A helical glutamine stood out at this site, touched by two of the binder's loops and along both its backbone and its side chain. It belonged to the target, an Impact N-terminal domain-containing protein from Saccharomycetales yeasts, possibly represented here by a single domain. The binder was a nanobody. All structures and binding effects described here were predicted by computation, and none was measured.

Target sequence: MNESELLVDRKSKFQGRCCTLTNRTKIDEILQNLLENDKRVRKASHPHMYAWRIGATEQGSSDNGENGAGQRLLTLLHQANVVNVLVIVTRWYGGIPLGSSRFRHISSTAVASLKKGGFLP

Starting nanobody, numbered sequentially along the chain: QVKLQQSGGGLVQPGGSLRLSCAASESIHPDYIVGWYRQAPGNQRELVATINYFGRTKYADSVKGRFTISRDNAKNTVYLQMNNLEPGDTAVYYCNLRNRFDTTGKENYWGQGTQVTVSS

A model of the two together, with the target as the first chain:
């Protein structure tokens, strides 16, 4: 998977990931493999907030315990007109509430991963 | 706090062209949309064009085909190319930077305005 750099703010950490997705039944396998292969992700407070699009009509998202995160990511994919993609953001909570800044970091790390994956220029 | 510095504008004859620039004091975050608005004397401020972080644009019907909004993310600058200008385009033009997800209005920034006058 294509990974963003780690973004750190007030001890919280964020990392975006993305990959090509052409079959929605692969999502659970992708998430399971991420958890099995990365000990740091298993220890995250929110291991896989995500959104996906396949073609023009198939889409979905998951907040993974961070209210609004999934929809924020799905909106981002629509605004960017990116399809056939799964984007995932991992957060490690640092003990200090970030308020609205957490959504900015979710967006920023998602965009960075999409650029690395060639989904964005 | 983001500051928006506008440049360009001035007096031009009908059929002429102008290019407006709007430079942001810092990098424009993906959550923000940039727009150009204009206000003629006695009228309400109206939307001219918008461009999102990803380059997707929208235009007012009155300027479609004549105006082009663009952005250079490396320079934190947004442009409005105005071609085939008409006297009805005479107005003060404002650039605007707004967070699409902010319901409080605190993340909404305006440039200082620049006069565009189309006159023979």
């Amino acid at each position: 998977m294509n990974e963003s750099e780690l973004l750190v703010d007030r001890k919280s950490k964020f990392q975006g990931r993305c990959c090509t997705l052409t079959n929605r039944t692969k999502i659970d396998e992708i998430l399971q493999n991420l958890l099995e292969n990365d000990k740091r992700v298993r220890k995250a407070s929110h291991p896989h907030m995500y959104a996906w699009r396949i073609g023009a009509t198939e889409q979905g998202s998951s907040d993974n315990g961070e209210n609004g995160a999934g929809q924020r990511l799905l909106t981002l994919l629509h605004q960017a007109n990116v399809v056939n993609v799964l984007v995932i953001v991992t957060r490690w909570y640092g003990g200090i509430p970030l308020g609205s800044s957490r959504f900015r970091h979710i967006s920023s790390t998602a965009v960075a991963s999409l650029k690395k994956g060639g989904f964005l220029p | 706090q983001v500051k928006l510095q506008q440049s360009g504008g001035g007096l031009v004859q009908p059929g002429g062209s102008l290019r407006l620039s709007c430079a942001a004091s810092e990098s424009i975050h993906p959550d923000y949309i940039v727009g150009w608005y204009r206000q003629a004397p006695g009228n309400q401020r109206e939307l001219v064009a918008t461009i999102n972080y990803f380059g997707r644009t929208k235009y007012a019907d009155s300027v479609k085909g004549r105006f082009t909004i663009s952005r250079d993310n490396a320079k934190n600058t947004v442009y409005l190319q105005m071609n085939n200008l008409e006297p009805g385009d005479t107005a003060v033009y404002y650039c605007n930077l707004r967070n699409r997800f902010d319901t409080t209005g605190k993340e909404n920034y305006w440039g200082q305005g620049t006069q565009v006058t189309v006159s023979s």

The glutamine, Q79, lay in a helical stretch that also presented R72, T75, L76, H78 and A80. A second stretch supplied R104, S107, S108, V111 and K115. The nanobody's CDR1 lay mostly against this second stretch, its CDR2 bridged the two, and its CDR3 reached R72, T75, Q79 and R104. Each mutant carried one substitution and was compared with the running best, initially the starting nanobody.

## Mutant 1: P30V

With P30V, the complex was predicted to hold together about as well as before. In CDR1, the proline had packed against the target's V111, and valine kept that contact while also reaching S107. Both side chains are small and nonpolar, so one could plausibly stand in for the other here. The added contact brought no clear benefit, and proline stayed.

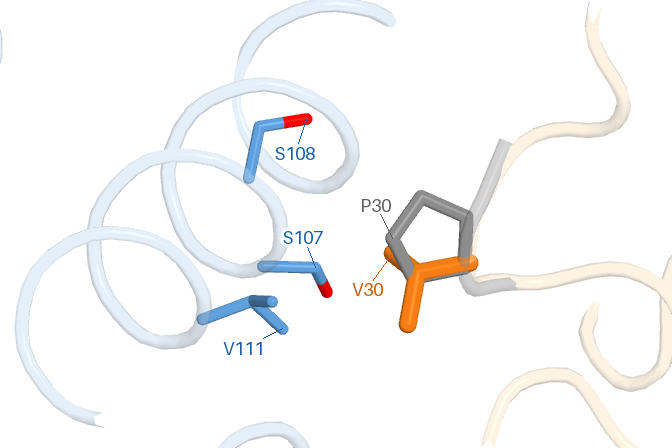
P30V beside the target's S107, S108 and V111, with the old side chain gray, the new one orange and target residues blue. Dashes in these pictures mark polar contacts in a single prediction; some don't hold up in repeat predictions, and the text doesn't count them.

## Mutant 2: R100L

The modelled interface after R100L was more stable. Arginine and leucine at this CDR3 position both packed against the target's Q79, and the binder's N52 now gained a hydrogen bond to that glutamine's side chain. Arginine had formed no salt bridge with the target, so a compact, uncharged residue may have provided the useful packing while leaving Q79 better placed for N52. This mutant became the running best.

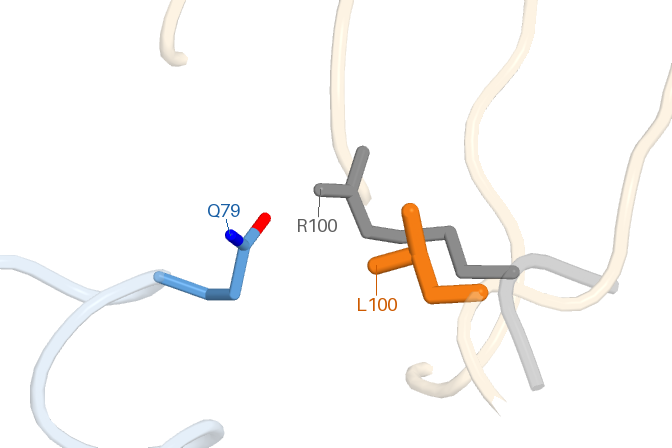
R100L beside the target's Q79.

## Mutant 3: F101L

The predicted effect of F101L on binding was strongly unfavorable. The CDR3 phenylalanine had rested against the target's R72 and T75, where a flat ring can lie along an arginine side chain. With leucine, no reliable bound arrangement emerged, so its contacts could not be read. Loss of the ring was a possible cause, and F101 was retained.

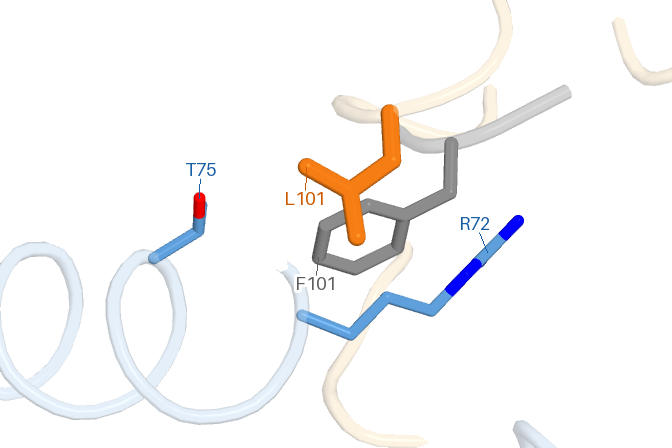
F101L with the target's R72 and T75.

## Mutant 4: I28F

The I28F mutant had a much higher predicted affinity than the running best. Neither isoleucine nor phenylalanine at this CDR1 position touched the target consistently, and the salt bridge from the binder's E107 to the target's R104 disappeared. The contacts therefore did not explain the gain. The larger ring might have supported the loop from within the nanobody, though that was conjecture. The running best now carried both I28F and R100L.

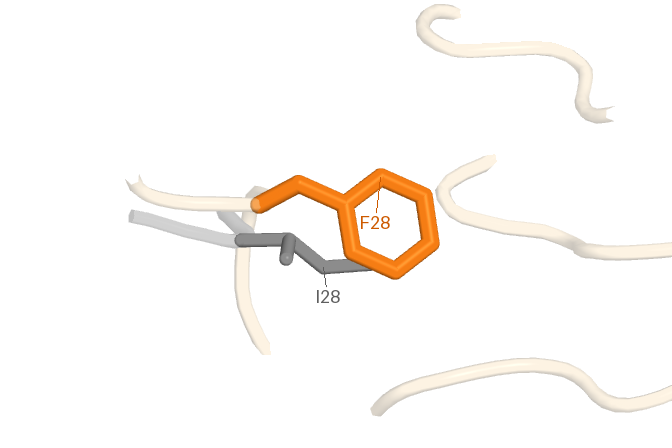
I28F, with no target residue close enough to be drawn.

## Mutant 5: F101L

Relative to the updated running best, F101L made the nanobody a far poorer predicted binder. This time the leucine could be placed, and it packed against the target's R72 and T75 just as phenylalanine had. Touching the same residues was evidently not enough: a branched side chain may have fitted them less well than a broad ring. F101 stayed.

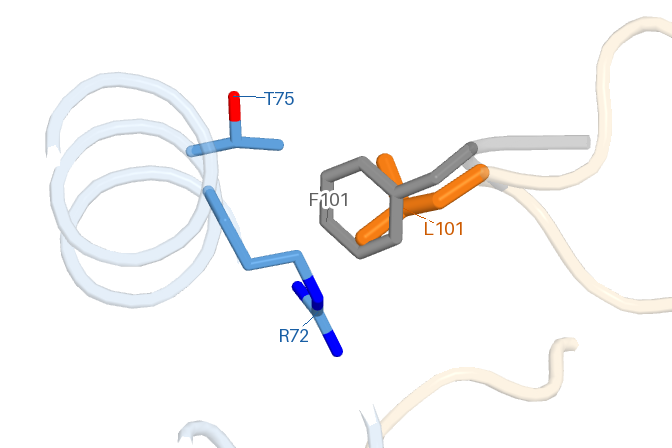
F101L in the nanobody carrying F28, beside the target's R72 and T75.

## Mutant 6: P30V

Owing to P30V, the modelled complex weakened. Valine again added the target's S107 to proline's contact with V111. Elsewhere, the binder's Y32 packed against the target's R104, and the binder's E107 regained its salt bridge to that arginine, so the contacts alone did not account for the decline. A substitution that had been neutral in the starting nanobody was now costly, perhaps because proline's rigid backbone mattered more with F28 nearby. Proline was kept.

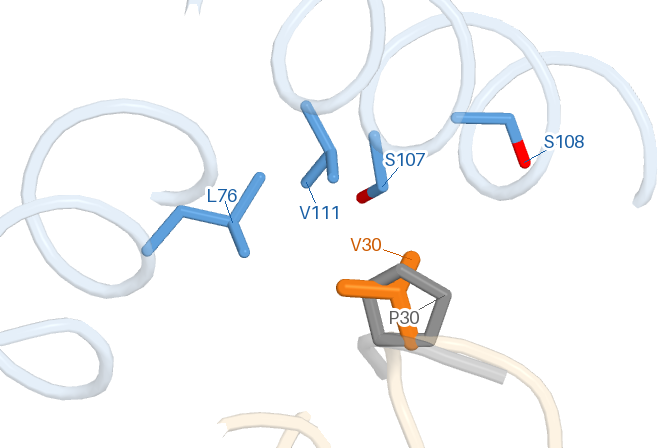
P30V in the nanobody carrying F28 and L100, near the target's L76, S107, S108 and V111.

## Mutant 7: N52S

The interface after N52S was predicted to be much less stable. The CDR2 asparagine had hydrogen bonded to both the backbone and the side chain of the target's Q79, whereas serine made no lasting contact with the target. An amide can donate and accept hydrogen bonds at some distance from the loop, and serine's hydroxyl probably fell short. N52 remained.

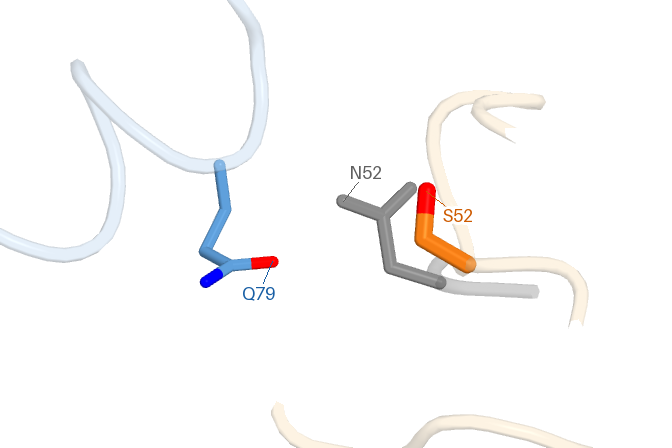
N52S beside the target's Q79.

## Mutant 8: R56K

The computed effect of R56K on binding was unfavorable. In CDR2, arginine had hydrogen bonded to the backbone of the target's H78 and packed against N81. Lysine only grazed H78 and Q79. Since the positive charge was preserved, the loss likely reflected arginine's longer reach and flat guanidinium group, which suits an exposed backbone carbonyl near a helix end. R56 was kept.

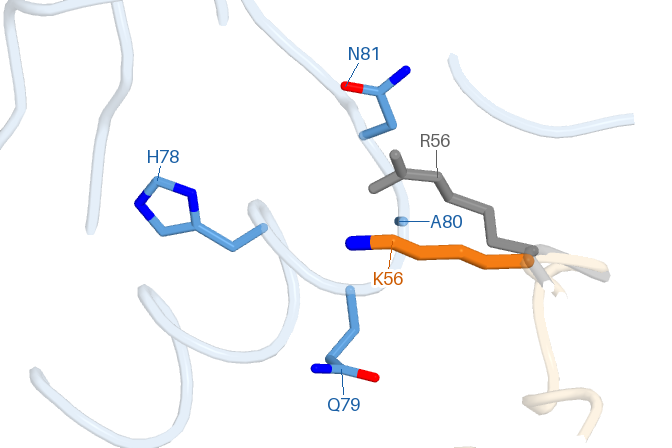
R56K near the target's H78, Q79, A80 and N81.

## Mutant 9: P30L

Predicted affinity for the P30L mutant fell far below that of the running best. Like valine, leucine touched the target's S107 as well as V111, but its neighbors lost hydrogen bonds: the binder's H29 to the R104 backbone and S108, and its D31 to S107. A different bond from H29 to R104 and new packing of the binder's R56 on A80 did not compensate. The bulkier side chain may have pushed CDR1 out of position, and the substitution was dropped.

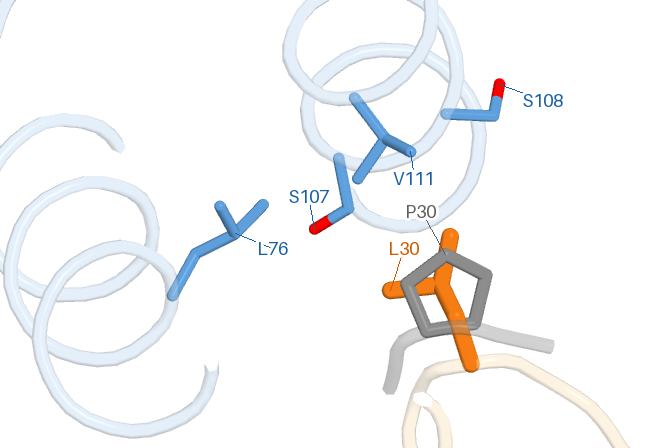
P30L near the target's L76, S107, S108 and V111.

## Mutant 10: F101G

Compared with the running best, F101G gave a poorer predicted binder. Glycine, lacking a side chain, gave up the packing on the target's T75 and scarcely met R72. The binder's H29 lost its hydrogen bond to the R104 backbone and its Y53 lost the one to K115, although its E26 gained a salt bridge with R104. These distant changes suggested that the ring helped to seat the whole nanobody. F101 was retained.

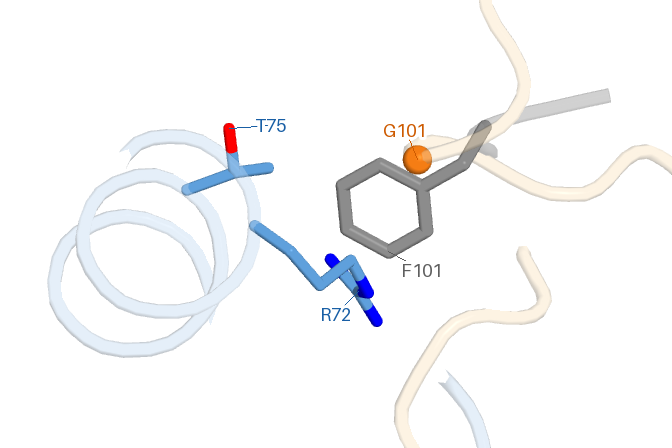
F101G beside the target's R72 and T75.

## Mutant 11: F54L

With F54L, the predicted complex weakened sharply. The CDR2 phenylalanine had nestled among the target's L76, Q79, A80, V111 and L120, a largely nonpolar patch spanning both helical stretches. The leucine mutant could not be placed on the target with confidence. Leucine is hydrophobic too, but it may have been too small or the wrong shape to span this patch. F54 stayed.

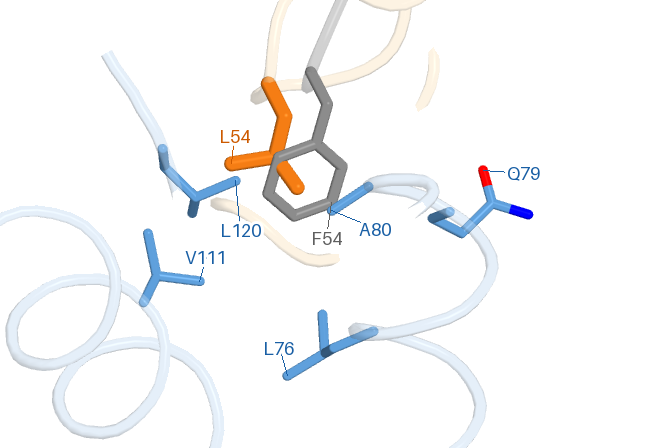
F54L with the target's L76, Q79, A80, V111 and L120.

## Mutant 12: F101N

The computed interface after F101N was less stable. Asparagine still packed against the target's R72 but no longer against T75. The binder's P30 gained contact with S107, while hydrogen bonds from its H29 to S108 and its Y53 to K115 vanished. Every replacement tried here thus pointed to a preference for the ring, although the contacts did not explain why glycine and asparagine cost less than leucine. The running best was unchanged.

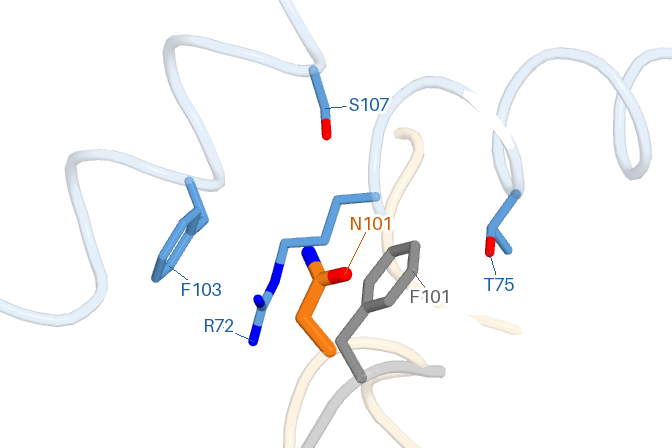
F101N near the target's R72, T75, F103 and S107.

## Mutant 13: D31Y

D31Y had a strongly unfavorable effect on predicted binding. The CDR1 aspartate had hydrogen bonded to the target's S107. Tyrosine instead packed against S107 and R72 and bonded to the R72 backbone, but the binder's H29 lost its bond to S108 and its Y53 lost the one to K115. The large ring may have made its own contacts at the expense of its neighbors' alignment. It also removed a negative charge from an arginine-rich part of the site. D31 remained.

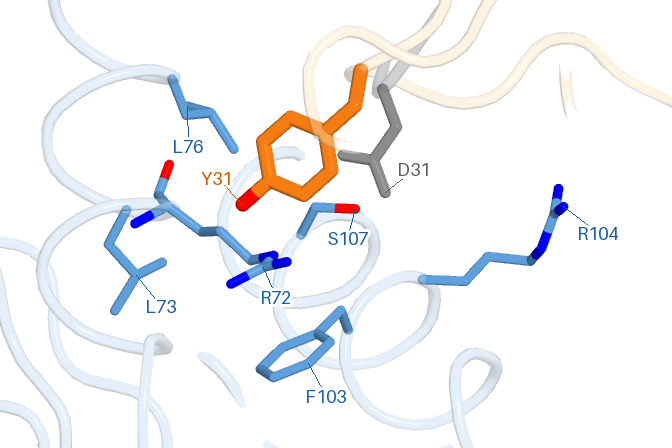
D31Y among target residues including R72, L76, R104 and S107.

## Mutant 14: F54Y

The F54Y mutant had far lower modelled affinity than the running best. Tyrosine packed against the same target residues as phenylalanine: L76, Q79, A80, V111 and L120. Its only addition was a hydroxyl, which formed no hydrogen bond with the target and may have been crowded or cut off from water. Together with F54L, this suggested a patch selective for both shape and nonpolar character. F54 was kept.

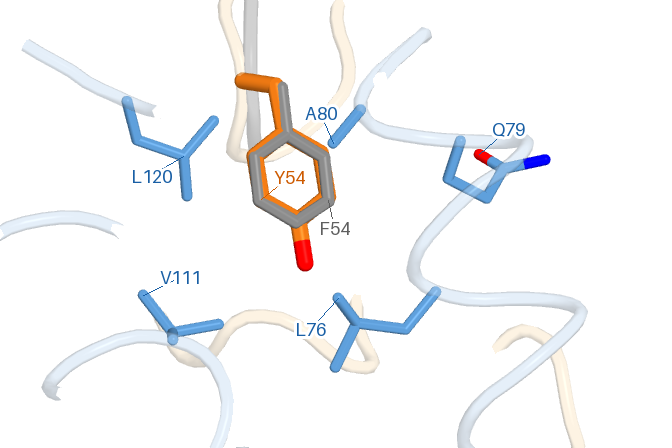
F54Y among the target's L76, Q79, A80, V111 and L120.

## Mutant 15: L100R

Against the running best, L100R made the nanobody a much poorer predicted binder. The restored arginine packed against the target's Q79 as leucine had, and the salt bridge between the binder's E107 and the target's R104 returned. The contacts gave no reason for so large a drop, though an unpaired positive charge may have been costly against this basic site. The preference for leucine thus held with or without F28, and L100 stayed.

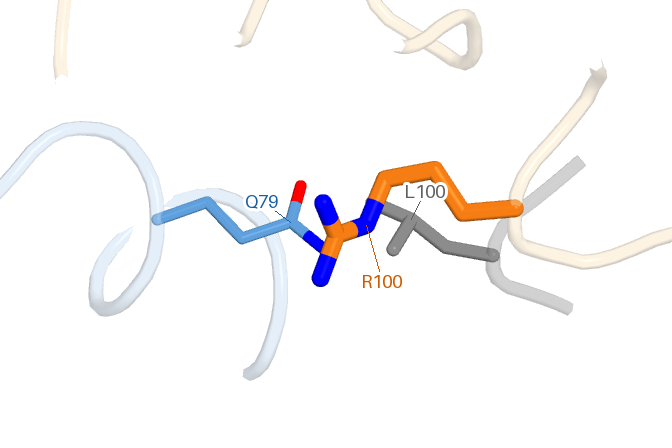
L100R beside the target's Q79.

## Mutant 16: N52T

Owing to N52T, the complex was expected to weaken greatly. Threonine lost asparagine's hydrogen bonds to the target's Q79 and found no persistent contact of its own, and the binder's L100 also stopped packing on Q79. As with serine, a short hydroxyl side chain seemed unable to replace the amide. Positions 52 and 100 again appeared to work together around the glutamine. N52 was retained.

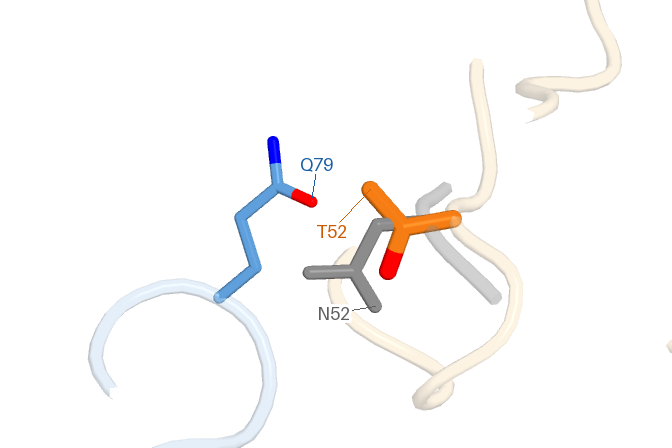
N52T beside the target's Q79.

## What the predictions favored

The best design overall carried I28F and R100L. It was predicted to bind far better than the starting nanobody, with moderate confidence in the modelled interface.

Final nanobody: QVKLQQSGGGLVQPGGSLRLSCAASESFHPDYIVGWYRQAPGNQRELVATINYFGRTKYADSVKGRFTISRDNAKNTVYLQMNNLEPGDTAVYYCNLRNLFDTTGKENYWGQGTQVTVSS

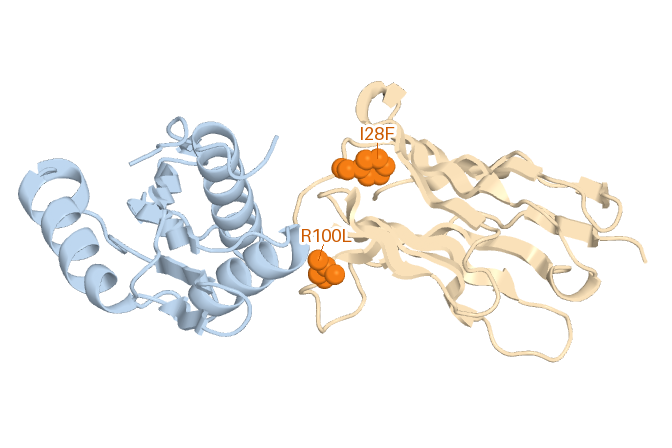
The whole final complex, with the target pale blue, the binder pale orange and the side chains that differ from the start as orange spheres.

The predictions favored a binder that surrounded the target's Q79 with an asparagine amide at position 52, an uncharged leucine at 100 and a phenylalanine at 54, whose ring also filled the patch formed by L76, A80, V111 and L120. On either side, they favored phenylalanine at 101 against the target's R72 and T75, and arginine at 56 against the H78 backbone and N81.

In CDR1, they favored compact proline at 30 against the target's V111, aspartate at 31 bonded to S107, and phenylalanine at 28 despite its lack of steady target contact. The binder's H29, Y32 and Y53 supplied hydrogen bonds around the target's R104, S108 and K115, but were never varied.

The predictions argued against leucine or bulkier tyrosine at positions 30 and 31 respectively, short hydroxyl side chains at 52, leucine or tyrosine at 54, lysine at 56, arginine at 100 and loss of the ring at 101. Extra contacts, even salt bridges to R104, were no guarantee of better predicted binding. What this target appeared to want was closely fitted nonpolar side chains, flanked by polar groups with the reach to make their hydrogen bonds.